The site on this target, a polymer-forming cytoskeletal protein from Acinetobacter, is mostly polar. Its strands carry asparagine, glutamine and glutamate side chains, and the adjoining loops are rich in aspartate and glycine. Water already serves such a surface well, so a binder has to replace the hydrogen bonds it displaces and find some nonpolar contact where little is on offer. All structures and outcomes described here are computed predictions, and none has been tested by experiment.

The target sequence is: MKTLLIAALFTTLSLPAWADVQCSGSLKDRSISDNIFIGKQCTLINVQVDGNVMLADGAKAILRNSHIDGNLESKGRFAQLVATNNRIEGNIQLERGKLTQLHNNRVNGNIQLKNNRGTLNISRNQVDGNLECENNATPPVGGRNTVQGDKTGQCRRL

The starting design, a 90-residue minibinder, is: SKLIMQIQQLQKDVEQVSEAIRQYKRELQAVEATGSTSAAAKKKIAFAQGMIAKNKARKAKLRKKLRAKERFLSRVRAAGLSPDDVDGSS

The predicted pose of the binder on its target:
């Protein structure tokens, strides 16, 4: 009984949800049960992600009306991120990217923007943690962010 | 292998959350050590306590996912397979 049930449960690893998702087009009205890796152009609309959304070198990402259970994070020198009306349960962590626009997002963790090389527009976000902006080549612009923690670095007045 | 990389990513996510917890605990300890009862000190204490609780919950969720993938990897290897055999890449 005991050992056979354990083996049967293991052999039912039909968890399609653990499959890696490479996005190179558009996903709409979907639930994704693992991380989304963006290496090219990707648009997410009304997508629920039980994992991270990760931006590789050259990635161009548009995220709208989506829910990310993990982090929205750079894995390389991404080219573009436009994130509007999203809920992120983890952090937004962006380094070495070019164009970044974060509008009307709700973030339960921190927004951390470090060493980015392009324009950063950070407007009307709700952040439960900190908004931290350091060593970005162009001073971030925007405003009307509601931050429960601190606004630090280049983002003190946003 | 996808499975190995997924496990490595989960390990990194757990470590990042663990470091956040340690940083907020140090902030909490530093404010408490001042003995201050000001409104600013109380706000910092409440913020640190809230972030510790949030990150502990995230850590528990991540560790559950990590254990599930580690158990799957262990059973793959016990069956005489490599992680590459179950990724569909080989």
């Amino acid at each position: 009984m005991k050992t056979l049930l354990i083996a049967a449960l293991f052999t039912t690893l039909s968890l399609p949800a653990w499959a890696d998702v490479q996005c190179s087009g558009s996903l709409k009205d979907r639930s994704i049960s693992d991380n989304i890796f963006i290496g090219k152009q990707c648009t997410l609309i009304n997508v629920q992600v039980d994992g991270n959304v990760m931006l590789a070198d050259g990635a161009k990402a548009i995220l709208r009306n989506s829910h990310i259970d993990g982090n929205l994070e750079s894995k390389g020198r991404f080219a573009q991120l436009v994130a509007t009306n999203n809920r992120i349960e983890g952090n937004i962590q962006l380094e070495r990217g070019k164009l970044t626009q974060l509008h009307n997002n709700r973030v339960n963790g921190n927004i951390q923007l470090k060493n980015n090389r392009g324009t950063l527009n950070i407007s009307r976000n709700q952040v439960d943690g900190n908004l931290e902006c350091e060593n970005n080549a162009t001073p971030p612009v925007g405003g009307r962010n509601t931050v429960q923690g601190d606004k630090t670095g280049q983002c003190r007045r946003l | 292998s996808k499975l190995i990389m997924q496990i490595q990513q989960l390990q990194k996510d757990v470590e990042q959350v663990s470091e956040a917890i340690r940083q907020y605990k140090r902030e909490l300890q530093a404010v408490e050590a001042t003995g201050s009862t000001s409104a600013a000190a109380k706000k910092k204490i409440a913020f640190a306590q809230g972030m510790i609780a949030k990150n502990k919950a995230r850590k528990a969720k991540l560790r559950k996912k990590l254990r599930a993938k580690e158990r799957f990897l262990s059973r793959v290897r016990a069956a005489g397979l490599s992680p590459d055999d179950v990724d569909g890449s080989s």

The starting design meets the target with two helices. On helix 1, Q9 hydrogen-bonds to the target's K75, D13 to N52, and Q16 to N71 and Q93. The binder's K12 and D13 also lie near like charges, the target's K75 and E73 respectively. On helix 2, F47 rests against the target's G129, Q148 and G149, and M51 against G129. The binder's K54, K61, K65 and K69 then form salt bridges with the target's D128, D69, D50 and D34, in that order. Each new design is made from the running best, initially this one, and compared with it.

The first design, G50R, is predicted to bind worse. The binder's G50, on helix 2, has no steady contact with the target, and the arginine only grazes the target's D128. The pose shifts as well. The binder's F47 leaves Q148 and G149 for D128, and its Q16 loses the hydrogen bond to N71, while its K61 gains a salt bridge with D50 and its K65 a hydrogen bond to the backbone of S33. The new contacts apparently do not make up for those lost, and the starting design remains the running best.

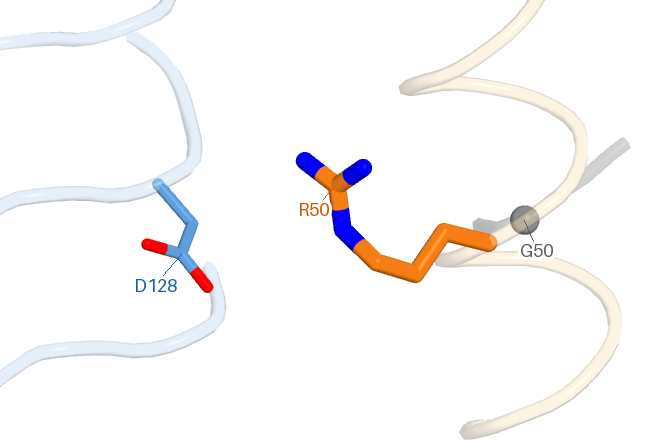
G50R beside the target's D128, with the old side chain in gray, the new one in orange and the target's residues in blue. Each close-up shows one of several predicted models, with close polar atoms joined by dashes; some don't hold up in repeat predictions, and the text doesn't count them.

With K65E, computed binding goes down sharply. The original lysine on helix 2 forms a salt bridge with the target's D50, and with glutamate in its place the model finds no reliable way to seat the binder. The likely cause is that the substitution both removes an attraction and brings a negative charge up to a group of target aspartates.

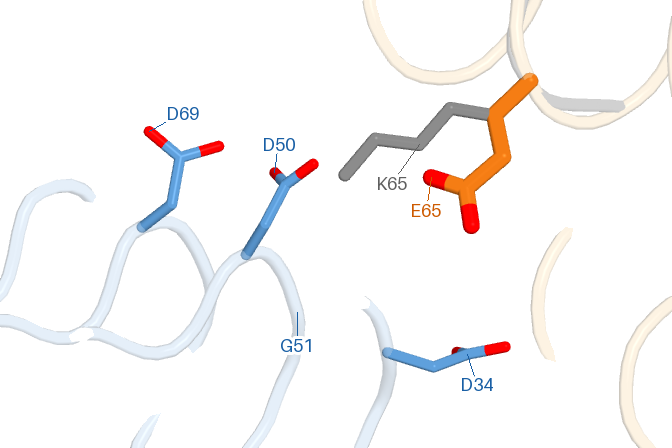
K65E overlaid on the earlier design's pose, with the target's D34, D50, G51 and D69.

D87R leaves predicted binding about the same. Position 87 lies in a loop near the binder's C-terminus, where the aspartate has no lasting target contact. The arginine brushes the target's A17 and W18, and elsewhere the binder's K54 loses a hydrogen bond to the backbone of N108. A charge reversal this peripheral seems to matter little here, and it is not kept.

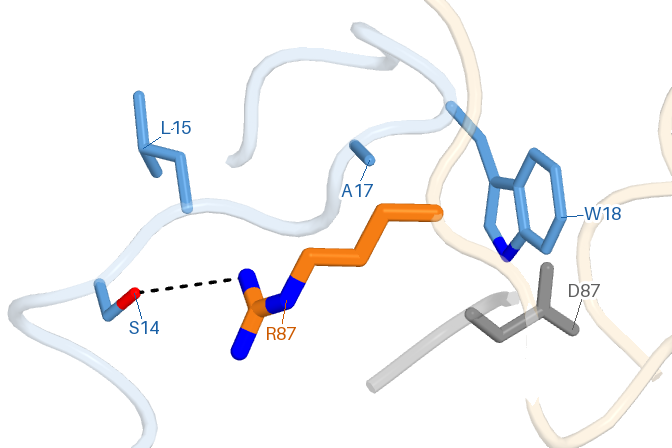
D87R near the target's S14, L15, A17 and W18, with the old binder overlaid on the new pose.

The design carrying V76H is predicted to bind much worse. V76, on helix 2, makes no steady contact with the target, yet the histidine version has no dependable pose, so the contacts do not explain the result. One possibility is that a larger, more polar ring disturbs the binder's own packing at this end of the helix.

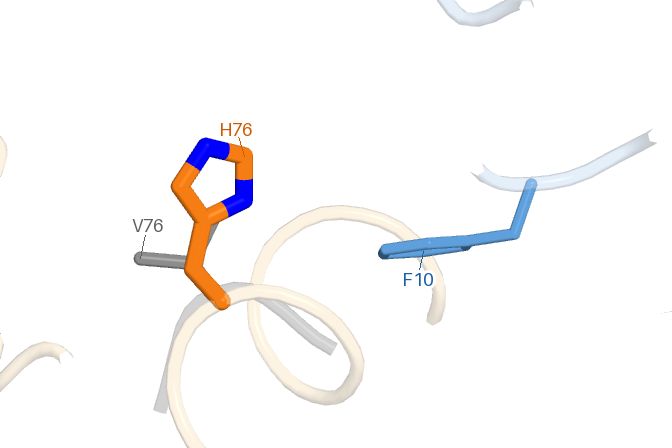
V76H overlaid on the earlier design's pose, with the target's F10.

For Q6E+D13Y, computed binding falls a long way. Both positions are on helix 1, where Q6 lightly touches the target's W18, A19, D20 and D34, and D13 hydrogen-bonds to its N52. The double variant cannot be placed on the target with confidence. Glutamate at 6 could be repelled by the nearby aspartates, and tyrosine at 13 could be too bulky to preserve the bond to N52. Because the substitutions arrive together, neither can be singled out.

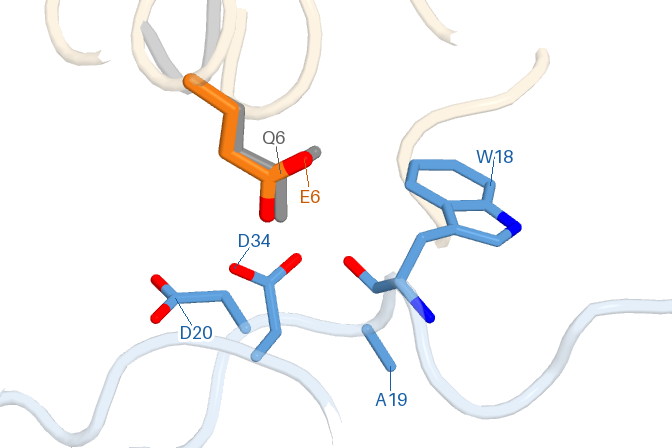
Q6E overlaid on the earlier design's pose, with the target's W18, A19, D20 and D34.

F72G is predicted to bind far worse than the running best. The phenylalanine on helix 2 has no consistent target contact in the starting design, but without it the model no longer settles on a pose. No lost contact accounts for this. Glycine removes a large hydrophobic side chain and is poor at holding a helix, so the damage may be to the binder's own structure.

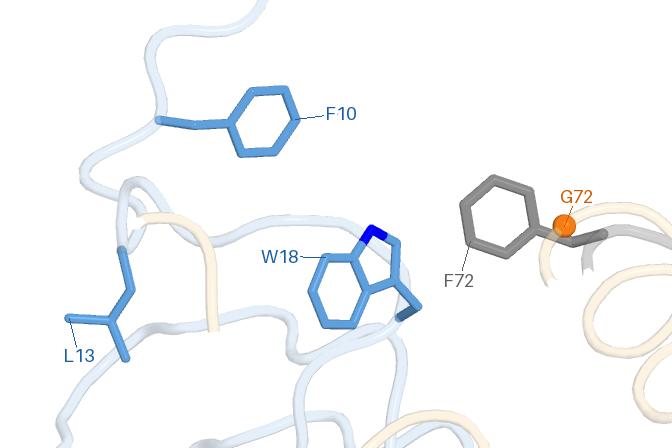
F72G with the target's F10, L13 and W18.

M51F brings a large drop in computed binding. The methionine on helix 2 lies against the target's G129, whereas the phenylalanine variant has no trustworthy pose. A target glycine exposes its backbone and lets a partner come very close. A slender, flexible methionine can adapt to such a surface, while a rigid aromatic ring at this position may hold the helix away from it.

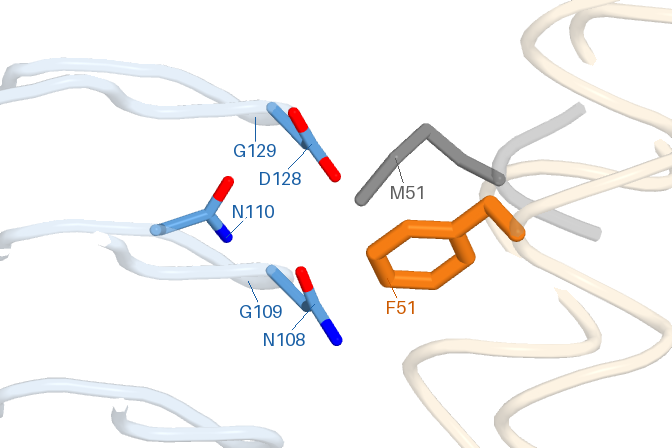
M51F with the target's N108, G109, N110, D128 and G129.

With Q23K, the design is predicted to bind better. The glutamine on helix 1 has no steady partner, while the lysine forms a salt bridge with the target's E132. Other contacts appear too: the binder's Q6 hydrogen-bonds to D20, its R58 packs against G90, and its K65 hydrogen-bonds to the backbone of D50. A long, positive side chain suits this acidic spot on the target's strands and plausibly helps the whole binder settle. Q23K is carried forward in the new running best.

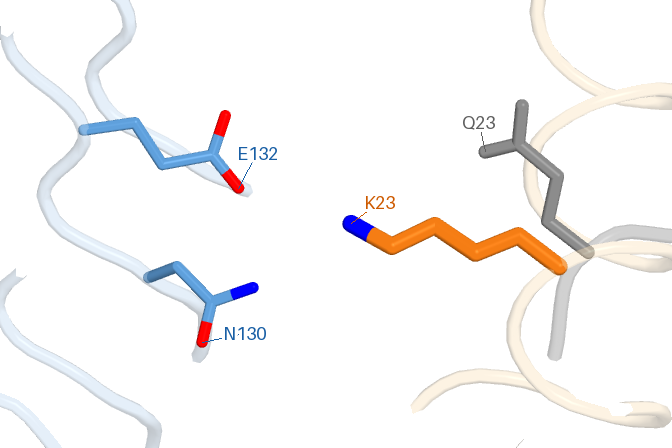
Q23K with the target's N130 and E132.

Computed binding goes down steeply with K54E. In the running best, this helix 2 lysine both lies against the target's D128 and forms a salt bridge with it. The glutamate variant yields no convincing pose. As at position 65, the probable explanation is that an attractive pair of charges has become a repulsive one, and the lysine stays.

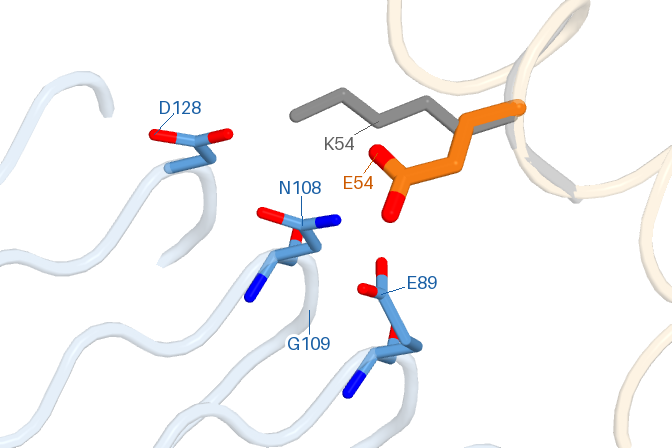
K54E overlaid on the earlier design's pose, with the target's E89, N108, G109 and D128.

G50R+D87R is predicted to bind better. Neither original residue has a steady target contact. Afterwards, R50 on helix 2 only skims the target's D128 and Q148, and R87 in the loop still has no regular partner. The binder's R58 gains a hydrogen bond to the backbone of D69 but stops packing against G90, and its K54 stops packing against D128. These exchanges do not clearly explain the gain.

Added positive charge may suit an acidic site, but in the starting design G50R alone lowers computed binding and D87R alone changes little. The difference could come from their pairing or from the presence of K23, so neither substitution can take the credit. Both join Q23K in the running best.

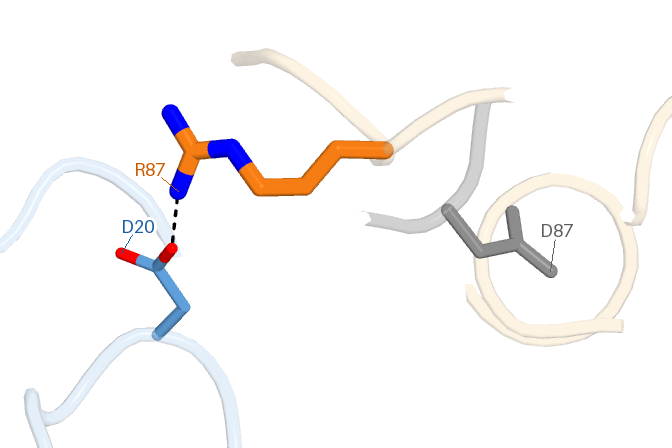
D87R near the target's D20, with the old binder overlaid on the new pose.

The D13E design is predicted to bind much worse. The aspartate on helix 1 hydrogen-bonds to the target's N52 while sitting near the like charge of E73. Glutamate keeps that bond and is no longer close to E73, but the binder's Q9 loses its bond to K75, and its Q16 loses those to N71 and Q93. The extra methylene probably lets position 13 reach N52 only at a spacing that fails its neighbors. Even a substitution that preserves charge and its own contact can disrupt the network around it.

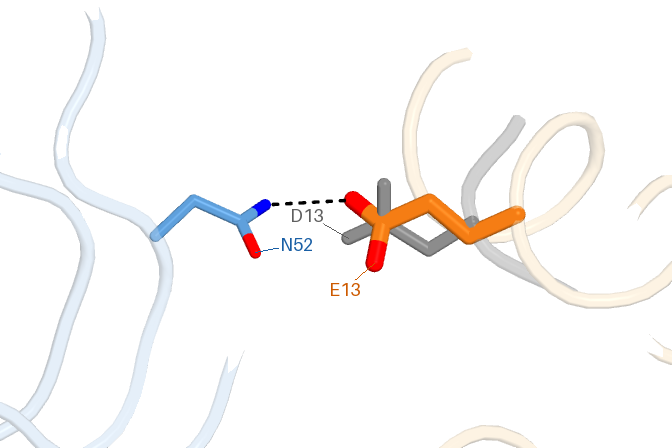
D13E with the target's N52.

K65D sends computed binding far down. In the running best, this helix 2 lysine forms salt bridges with the target's D50 and D69, and the aspartate version cannot be positioned reliably. Since glutamate has the same effect, the trouble appears to be the switch from positive to negative charge, whatever the length of the acidic side chain.

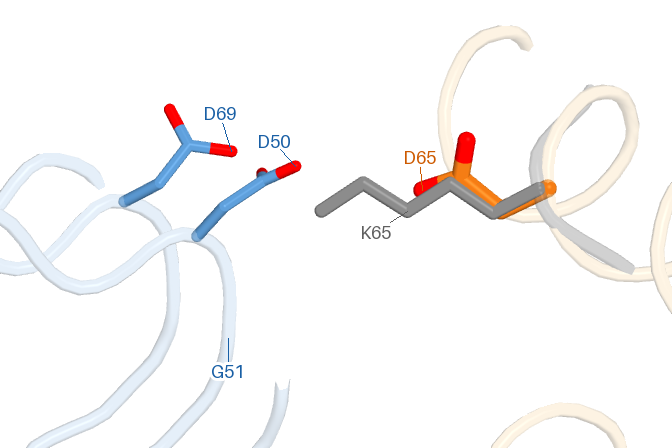
K65D overlaid on the earlier design's pose, with the target's D50, G51 and D69.

With Q6N, computed binding goes up. In the running best, the glutamine on helix 1 has only a glancing contact with the target's D34, whereas asparagine hydrogen-bonds to the target's D20. Glutamine makes that bond in the Q23K design but does not hold it here. The shorter, less flexible side chain may present the same neutral amide more consistently. Q6N becomes part of the running best.

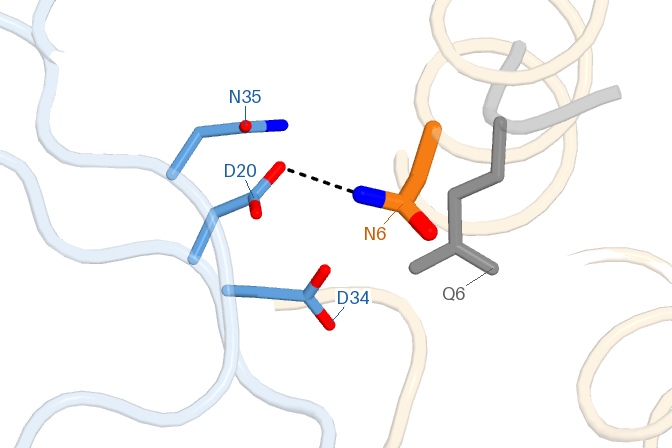
Q6N with the target's D20, D34 and N35.

Q29E makes no appreciable difference to predicted binding. Neither glutamine nor glutamate at this helix 1 position keeps any contact with the target. A new negative charge thus seems tolerable away from the interface, in contrast to positions 54 and 65. The substitution is not carried forward.

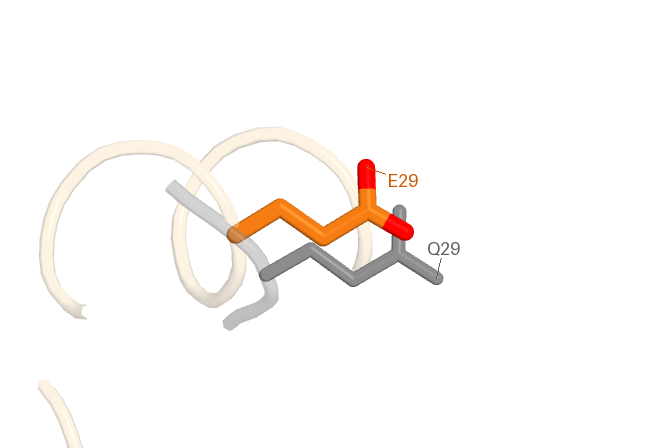
Q29E, with no target residue close enough to be drawn.

R50H is predicted to bind worse. The arginine on helix 2 just touches the target's Q148, and the histidine has no steady contact at all. So faint a contact explains little. Histidine is shorter and mostly uncharged at neutral pH, so arginine's reach or charge may be useful in this setting, although it does not help when introduced alone into the starting design. R50 is retained.

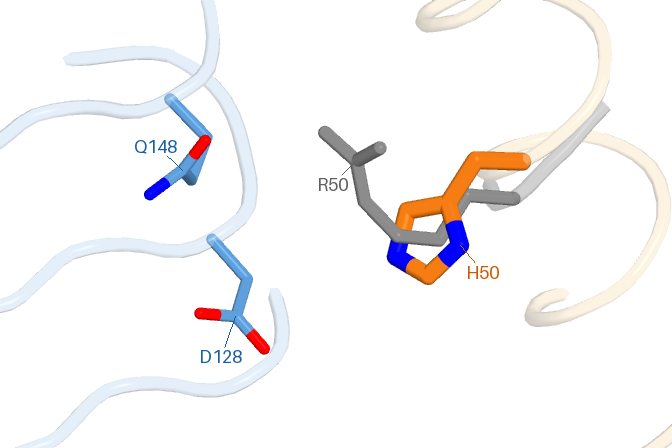
R50H with the target's D128 and Q148.

The best design overall is Q6N+Q23K+G50R+D87R, which is predicted to bind far better than the starting design and has a confidently modelled interface.

Its sequence is: SKLIMNIQQLQKDVEQVSEAIRKYKRELQAVEATGSTSAAAKKKIAFAQRMIAKNKARKAKLRKKLRAKERFLSRVRAAGLSPDDVRGSS

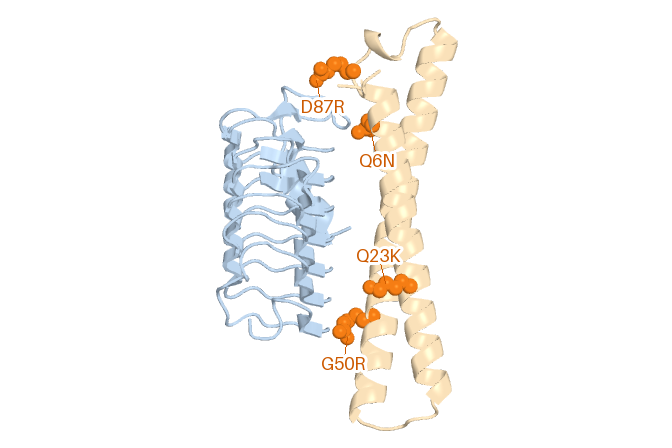
The whole final complex, with the target in pale blue, the binder in pale orange and the side chains that differ from the start as orange spheres.

On helix 1, the predictions favor polar side chains of the right length. The binder's N6 bonds to the target's D20, Q9 to K75, D13 to N52, Q16 to N71 and Q93, and Y24 to N110. Aspartate is strongly preferred to glutamate at 13, and asparagine to glutamine at 6. Lysine is favored at 23, although its salt bridge with the target's E132 is not among the final design's steady contacts.

On helix 2, they favor positive side chains along the target's acidic loops. The binder's K54 pairs with D128 and bonds to the backbone of N108, K61 pairs with D69, K65 bonds to the backbone of D50, and K69 pairs with D34 while also contacting W18. Close packing comes from the binder's F47 against G129, Q148 and G149, the flexible M51 against G129, R58 against G90, and F72 against W18. Arginines at 50 and 87 are favored only as a pair added to a design containing K23.

The predictions argue against acidic residues at binder positions 54 and 65, a longer side chain at 13, phenylalanine at 51, and histidine in place of R50. They also favor keeping F72 and V76, where glycine and histidine respectively are costly even though neither original residue steadily touches the target in the starting design.